# Editing an antibody Fv against a bacterial DUF2171 protein

The target was a bacterial DUF2171 domain-containing protein, represented by this sequence: MVDVSQIQEHAEVIGADGTHVGTVDHVQGDRIKLTKNDSPQTEDGQGAKHHFISIGLVADIEDGKVRLSANGAEAVQFEEEE

The binder began as this antibody Fv: VH: QVQLQQSGPRLVRPSQTLSLTCAISGDSVSSTNHLWSWIRQSPSRGLEWLGRTLWSGGPYNKYAVSVESRITVNPDTSRNQFTLQLNSVTPEDTALYYCARAVVRSIFSIYLDYWGQGTLVTVSS VL: QSALTQPASVSGSPGQSITISCTGTSSEVGRLPSVHWYQQHPDKAPKVLLYEDSKRASGVSSRFSGSKSGNTASLTISGLQAEDQADYHCQSTLGPRRSVFGGGTKLTVL

Structure prediction before any mutation:
Amino acid sequence: MVDVSQIQEHAEVIGADGTHVGTVDHVQGDRIKLTKNDSPQTEDGQGAKHHFISIGLVADIEDGKVRLSANGAEAVQFEEEE
Amino acid sequence: QVQLQQSGPRLVRPSQTLSLTCAISGDSVSSTNHLWSWIRQSPSRGLEWLGRTLWSGGPYNKYAVSVESRITVNPDTSRNQFTLQLNSVTPEDTALYYCARAVVRSIFSIYLDYWGQGTLVTVSS
Amino acid sequence: QSALTQPASVSGSPGQSITISCTGTSSEVGRLPSVHWYQQHPDKAPKVLLYEDSKRASGVSSRFSGSKSGNTASLTISGLQAEDQADYHCQSTLGPRRSVFGGGTKLTVL
């Protein structure tokens, strides 16, 4: 079981296949909130929205990166938008 | 070599459901490495992404906000295909419909590497 | 519904180079969003040409190159040939539910 306290702000989140998924903003309950830096702004001129990944998808912490148990394609379909 | 073969009716009456099928060869709809997408093309709107599906122990779908209330995309692992259903169509839904495979590089970098041949669907009374 | 801005048409003579632009807001074309390019011959499906701004898809000639500066991505075709006559579309992704295409550019080879 991955220790949630090891998930650090600014850590890169990668899929099982190494695909970039996002960057950690902070842990929020049982979800990881990703920074807006990996999200473009919306077309209506509002700022980028945060995306969330379940902590249950975290497989490991590797060299400061959060590796998911899901591939990048799975992760983008599992993500929740703010 | 991946190939996508489309099928389905070309004429649909207003208020009915548009249904199209995309059969996959050279890859699997159940692959967790790619997404399976529907796109349409019309002279007034150009290319427009409608939605995509992934199979991972079950379907996981994302739909364009503009059609999310009317669209369903279903993977069918037994037939190695995926379908589009668009409910309550109007003449504004007349378009050339494509299925395509998507490659994910990140949440803000998804491109379409293989496309079906296209199906022109006309919605008229 | 938003679309990336492309010129409606461009033309060139065989052997020349041409450039097709694709402009968006900073959230559509910029540091983070990648731009992908598709070639579409008449009555054919689009075919991926470039991805991630400048990477060529398999089998695509080195005559096709891409770049991005500011909020504009560019497709350059050098050594223009008659077979390059087609529509060209740019595309970016604005999140899991947002893929945006340009309006398309018709290239005529004179």

Numbering is sequential along each chain, with binder residues marked VH or VL. Both the complex structures and the effects on binding were computed, not measured.

In the starting model, VH lay against a target helix, packing around A73, V76 and F78 and forming hydrogen bonds with E74, Q77 and the nearby N71. CDR-H3 also reached target H20, D38, P40 and H51, while VL mainly met the largely polar target segment from N37 to E43. Each variant was built on and compared with the working design, the best sequence up to that point.

## VH: T to Y at position 53

Changing T to Y at VH position 53, in CDR-H2, was predicted to diminish binding sharply. The threonine had only grazed target Q77, but it lay between VH R52 and L54, both of which engaged the helix. A large ring may have disturbed that arrangement, although the variant could not be placed reliably enough to tell. The edit was dropped.

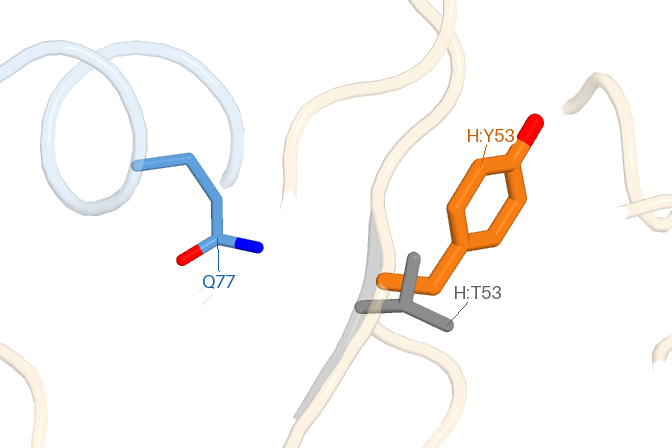
The T to Y edit at VH position 53 is shown with target Q77, with the old side chain gray, the new one orange and the target residue blue. The close-ups each come from a single predicted structure, whose polar contacts are dashed; the text goes by what most predictions agree on, which may be fewer bonds.

## VH: H to Y at position 34, Y to I at position 60, V to F at position 104

With these edits, one in each VH CDR, predicted binding was greatly reduced. VH H34 had skimmed target A73, VH Y60 had rested against F78 with a backbone hydrogen bond to Q77, and VH V104 had fitted against A73 and V76. Phenylalanine may have crowded the helix, but no dependable pose emerged and no single edit could be blamed. None was kept.

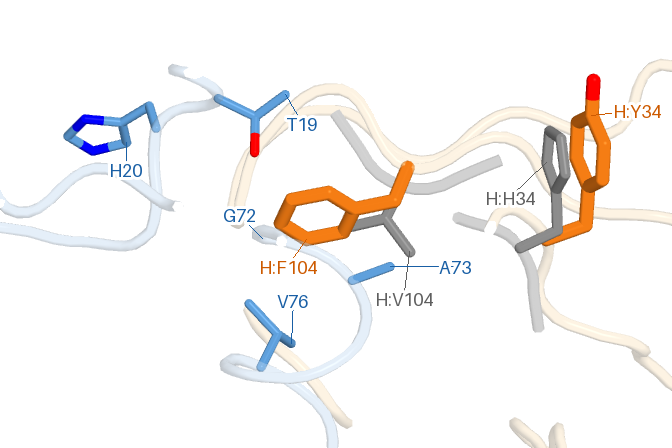
V to F at VH position 104 and H to Y at VH position 34 are shown with target T19, H20, G72, A73 and V76.

## VL: G to K at position 30

The G to K edit at VL position 30, in CDR-L1, was predicted to boost binding and entered the working design. Glycine had made no consistent contact, and lysine only brushed target Q41. Elsewhere, VH K62 gained a salt bridge to target E79, VH F108 met target H51, and VL P33 packed against target P40 as VL S27 left it. The benefit therefore seemed indirect, perhaps arising from a small change in how the Fv was seated.

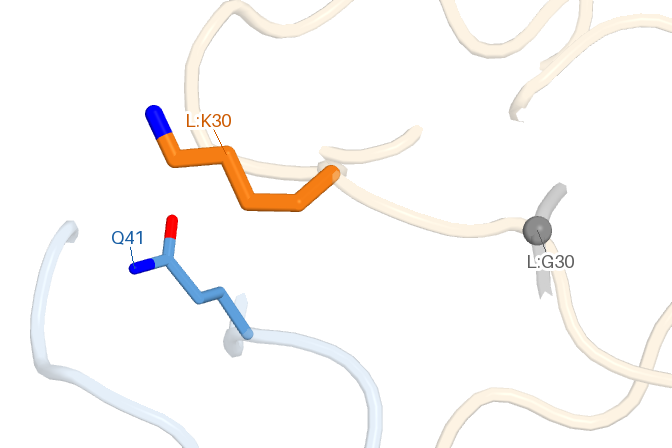
G to K at VL position 30 is shown with target Q41, the old binder overlaid on the new pose.

## VL: R to K at position 98

Predicted binding was essentially unchanged by R to K at VL position 98, in CDR-L3. The arginine had no stable partner in the working design, whereas lysine lay against target T42. This charge-conserving edit brought no evident advantage, and arginine stayed.

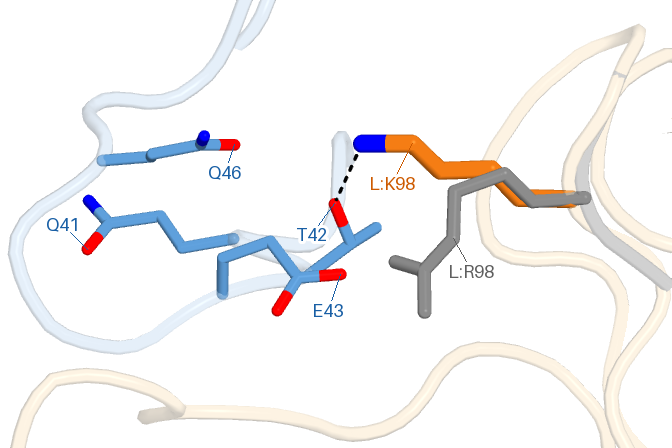
R to K at VL position 98 is shown with target Q41, T42, E43 and Q46.

## VH: S to N at position 56, N to L at position 61; VL: E to Y at position 28

Together, these CDR-H2 and CDR-L1 edits were predicted to diminish binding. VH N56 preserved serine's hydrogen bond to target E74 but not its packing, while VH L61 and VL Y28 remained marginal, near target Q77 and Q41 respectively. The salt bridge from VH K62 to target E79 also disappeared. Either loss could have contributed, and the edits were discarded without being separated.

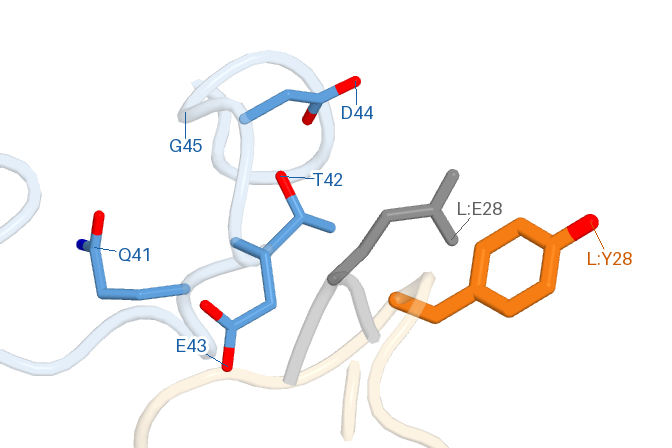
E to Y at VL position 28 is shown with target Q41, T42, E43, D44 and G45.

## VH: R to Y at position 105

In CDR-H3, R to Y at VH position 105 left predicted binding much as it was. Both side chains only skirted target T19 and H20. Additional packing elsewhere, of VH L54 against target Q77 and VH S56 against target F78, made no clear difference, and the edit was not adopted.

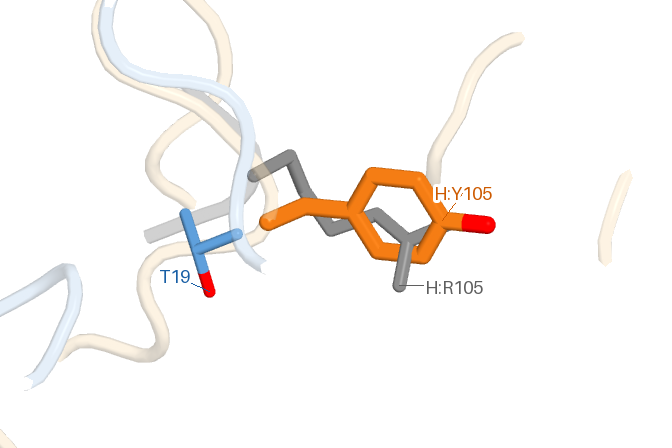
R to Y at VH position 105 is shown with target T19.

## VH: R to L at position 105

The R to L edit at the same position was also predicted to be neutral. Leucine made the same glancing approach to target T19 and H20. Since charged, aromatic and aliphatic residues fared alike, this side chain probably contributed little to the interface. Arginine was retained.

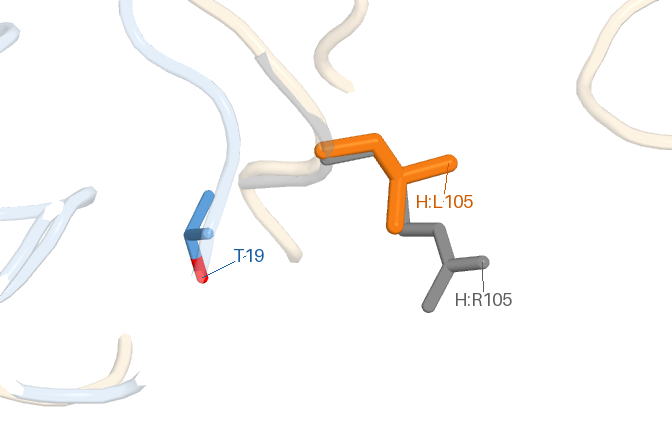
R to L at VH position 105 is shown with target T19.

## VH: R to Q at position 52, Y to W at position 60, V to L at position 104

Predicted binding fell steeply with this set of CDR-H2 and CDR-H3 edits, which was rejected. The original residues all engaged the target helix: VH R52 hydrogen-bonded to and packed against Q77, VH Y60 met Q77 and F78, and VH V104 met A73. Shortening one while enlarging the others may have spoiled the fit, but the modelled pose was too uncertain to show how.

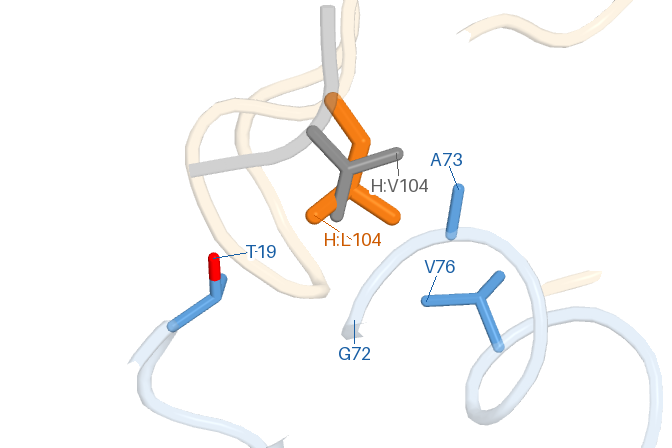
V to L at VH position 104 is shown with target T19, G72, A73 and V76.

## VH: L to R at position 54

On its own, L to R at VH position 54, in CDR-H2, was predicted to diminish binding severely. Leucine had packed against target A73 and E74, and the arginine variant yielded no trustworthy pose. Although the acidic E74 might seem to invite a positive charge, the position apparently suited a shorter, nonpolar side chain. Leucine remained.

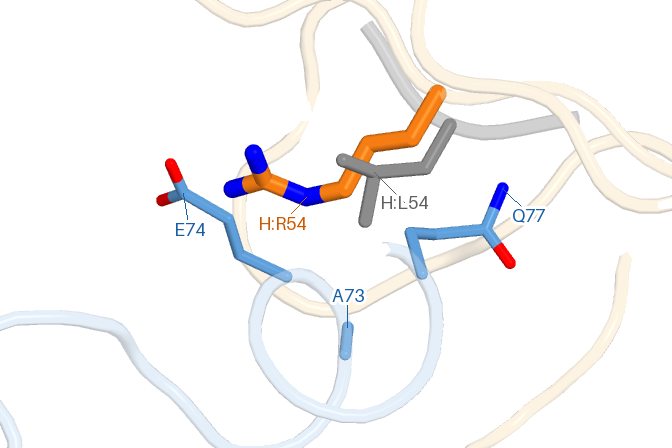
L to R at VH position 54 is shown with target A73, E74 and Q77.

## VL: S to T at position 27

No appreciable change in predicted binding followed S to T at VL position 27, in CDR-L1. Serine no longer made a persistent contact in the working design, and threonine, larger by a methyl group, scarcely reached target Q41. The edit was set aside.

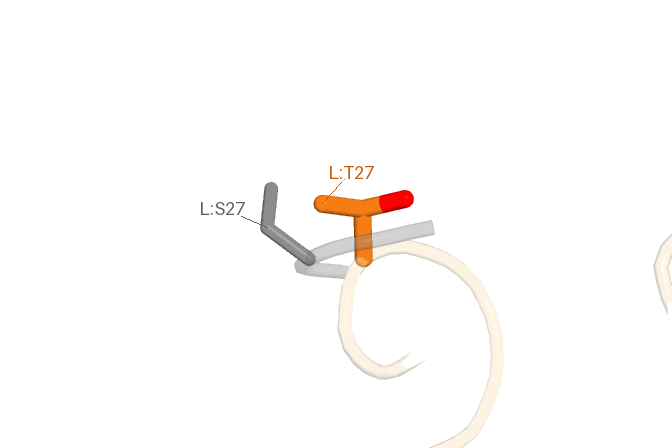
S to T at VL position 27 is shown, with no target residue close enough to be drawn.

## VH: N to Q at position 61, S to H at position 106; VL: R to H at position 31

This variant, edited in CDR-H2, CDR-H3 and CDR-L1, had greatly reduced predicted binding and was not kept. Some contacts were gained: VH Q61 made a backbone hydrogen bond to target Q77, and VH H106 reached target D38 in addition to serine's partner, H20.

However, VL H31 lost arginine's hydrogen bond to the backbone of target N37 and merely grazed P40. VH L35 and R52 stopped packing against target Q77, although VH Y60 began to, and VH K62 lost its hydrogen bond to the backbone of target E79. The losses plausibly outweighed the gains, but the responsible edit was not isolated.

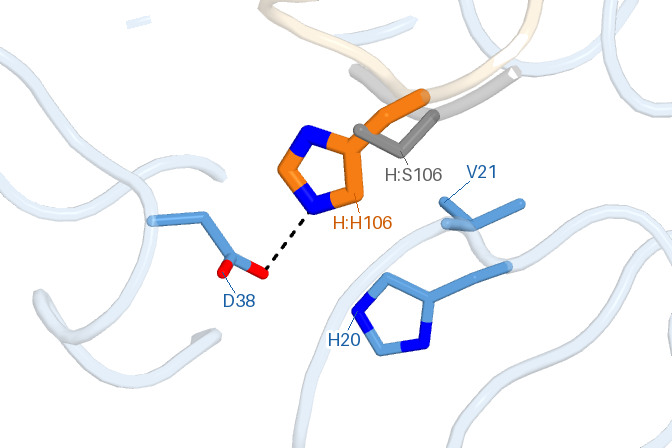
S to H at VH position 106 is shown with target H20, V21 and D38.

## VH: I to L at position 107

Predicted binding was improved by I to L at VH position 107, in CDR-H3, and the edit was carried forward. Isoleucine had rested against target H51 and E79, whereas leucine lay against V21 and V76. VH S56 also gained packing against target F78. Moving the branch point one carbon outward, with no change in size, appeared to let a nonpolar side chain exchange polar neighbours for better-matched hydrophobic ones.

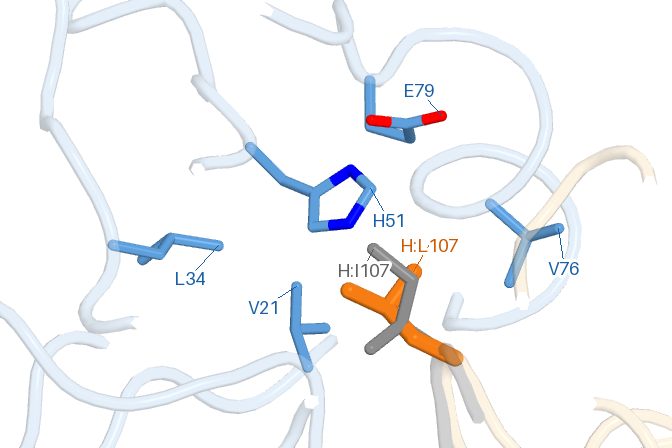
I to L at VH position 107 is shown with target V21, L34, H51, V76 and E79.

## VH: L to F at position 112; VL: G to S at position 95, S to T at position 99

These CDR-H3 and CDR-L3 edits were jointly predicted to boost binding, and all joined the working design. Neither VH position 112 nor VL position 99 held a consistent target contact before or after, and VL S95 added only a faint touch on target E81. Elsewhere, VH K62 gained a hydrogen bond to the backbone of target V76. Altered loop support was possible, but the contacts did not clearly explain the gain or single out an edit.

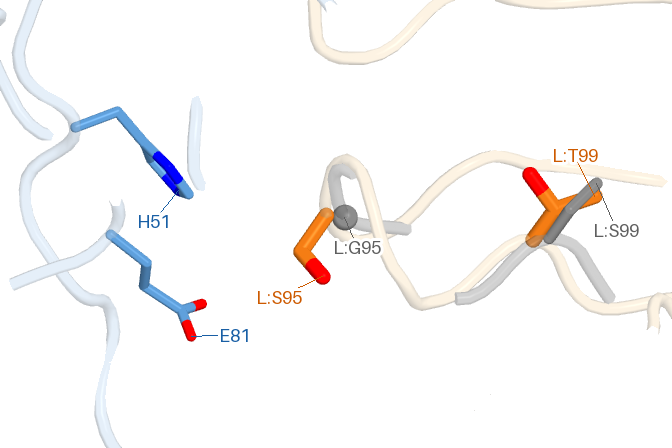
G to S at VL position 95 and S to T at VL position 99 are shown with target H51 and E81.

## VH: S to N at position 106

With S to N at VH position 106, in CDR-H3, predicted binding stayed about level. Asparagine lay against target H20 as serine had. New contacts elsewhere, from VH L107, VL K30 and VL R31 to target H51, E43 and Q41 respectively, brought no clear benefit, so serine was kept.

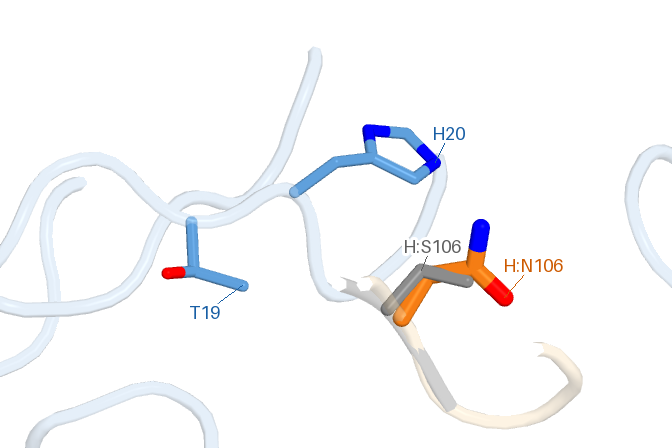
S to N at VH position 106 is shown with target T19 and H20.

## VL: E to S at position 28

The E to S edit at VL position 28, in CDR-L1, had little effect on predicted binding. Glutamate had only brushed target Q41, and serine made no lasting contact. The negative charge thus appeared dispensable, but its removal was not carried forward.

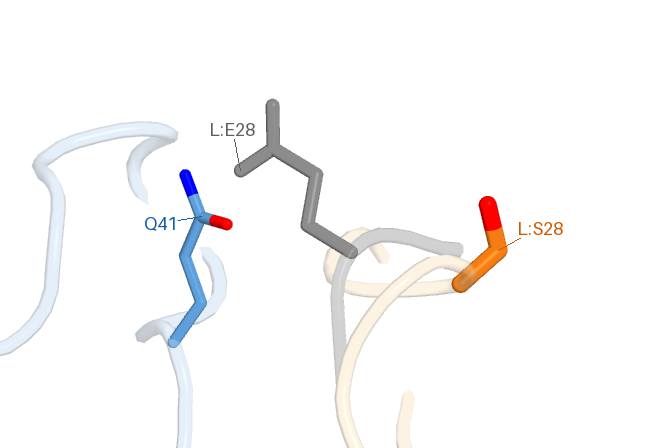
E to S at VL position 28 is shown with target Q41.

## VL: S to T at position 26

Predicted binding was about the same after S to T at VL position 26, also in CDR-L1. Serine had packed against target E43, whereas threonine touched it only lightly, suggesting that this packing mattered little. Serine stayed.

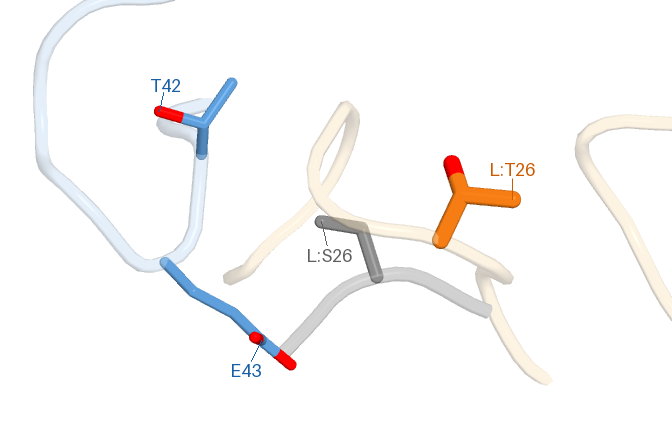
S to T at VL position 26 is shown with target T42 and E43.

## The final design and what the predictions favored

The best design overall had this sequence: VH: QVQLQQSGPRLVRPSQTLSLTCAISGDSVSSTNHLWSWIRQSPSRGLEWLGRTLWSGGPYNKYAVSVESRITVNPDTSRNQFTLQLNSVTPEDTALYYCARAVVRSLFSIYFDYWGQGTLVTVSS VL: QSALTQPASVSGSPGQSITISCTGTSSEVKRLPSVHWYQQHPDKAPKVLLYEDSKRASGVSSRFSGSKSGNTASLTISGLQAEDQADYHCQSTLSPRRTVFGGGTKLTVL

In VH it carried I to L at position 107 and L to F at position 112. In VL it carried G to K at position 30, G to S at position 95 and S to T at position 99. Its predicted binding was greatly improved over the start, and its interface was modelled with confidence.

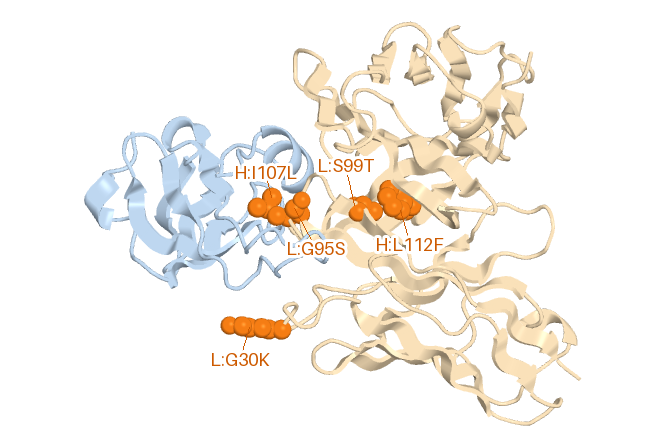
The final complex is shown with the target pale blue, the binder pale orange and side chains that differ from the start as orange spheres.

The predictions favored preserving the VH contacts around the target helix. These combined aliphatic side chains at VH positions 35, 54 and 104 against target A73 with an aromatic VH Y60 against F78. Polar partners surrounded them: VH T32 and N33 for target N71, VH S56 for E74, VH R52 for Q77 and a positive VH K62 for E79. Beyond the helix, VH F108, VL P33 and VL L94 offered nonpolar surfaces to target P40, while VL R31 donated a hydrogen bond to the backbone of target N37.

The predictions also favored leucine over isoleucine at VH position 107, facing target V21 and V76, along with lysine at VL position 30 and the combination of VH F112, VL S95 and VL T99. They were largely indifferent to the single edits tried at VH positions 105 and 106 and VL positions 26 to 28 and 98. They argued against tyrosine at VH position 53, arginine at VH position 54 and changing several helix-facing residues at once. Added contacts alone did not ensure better predicted binding, least of all when established ones were lost in exchange.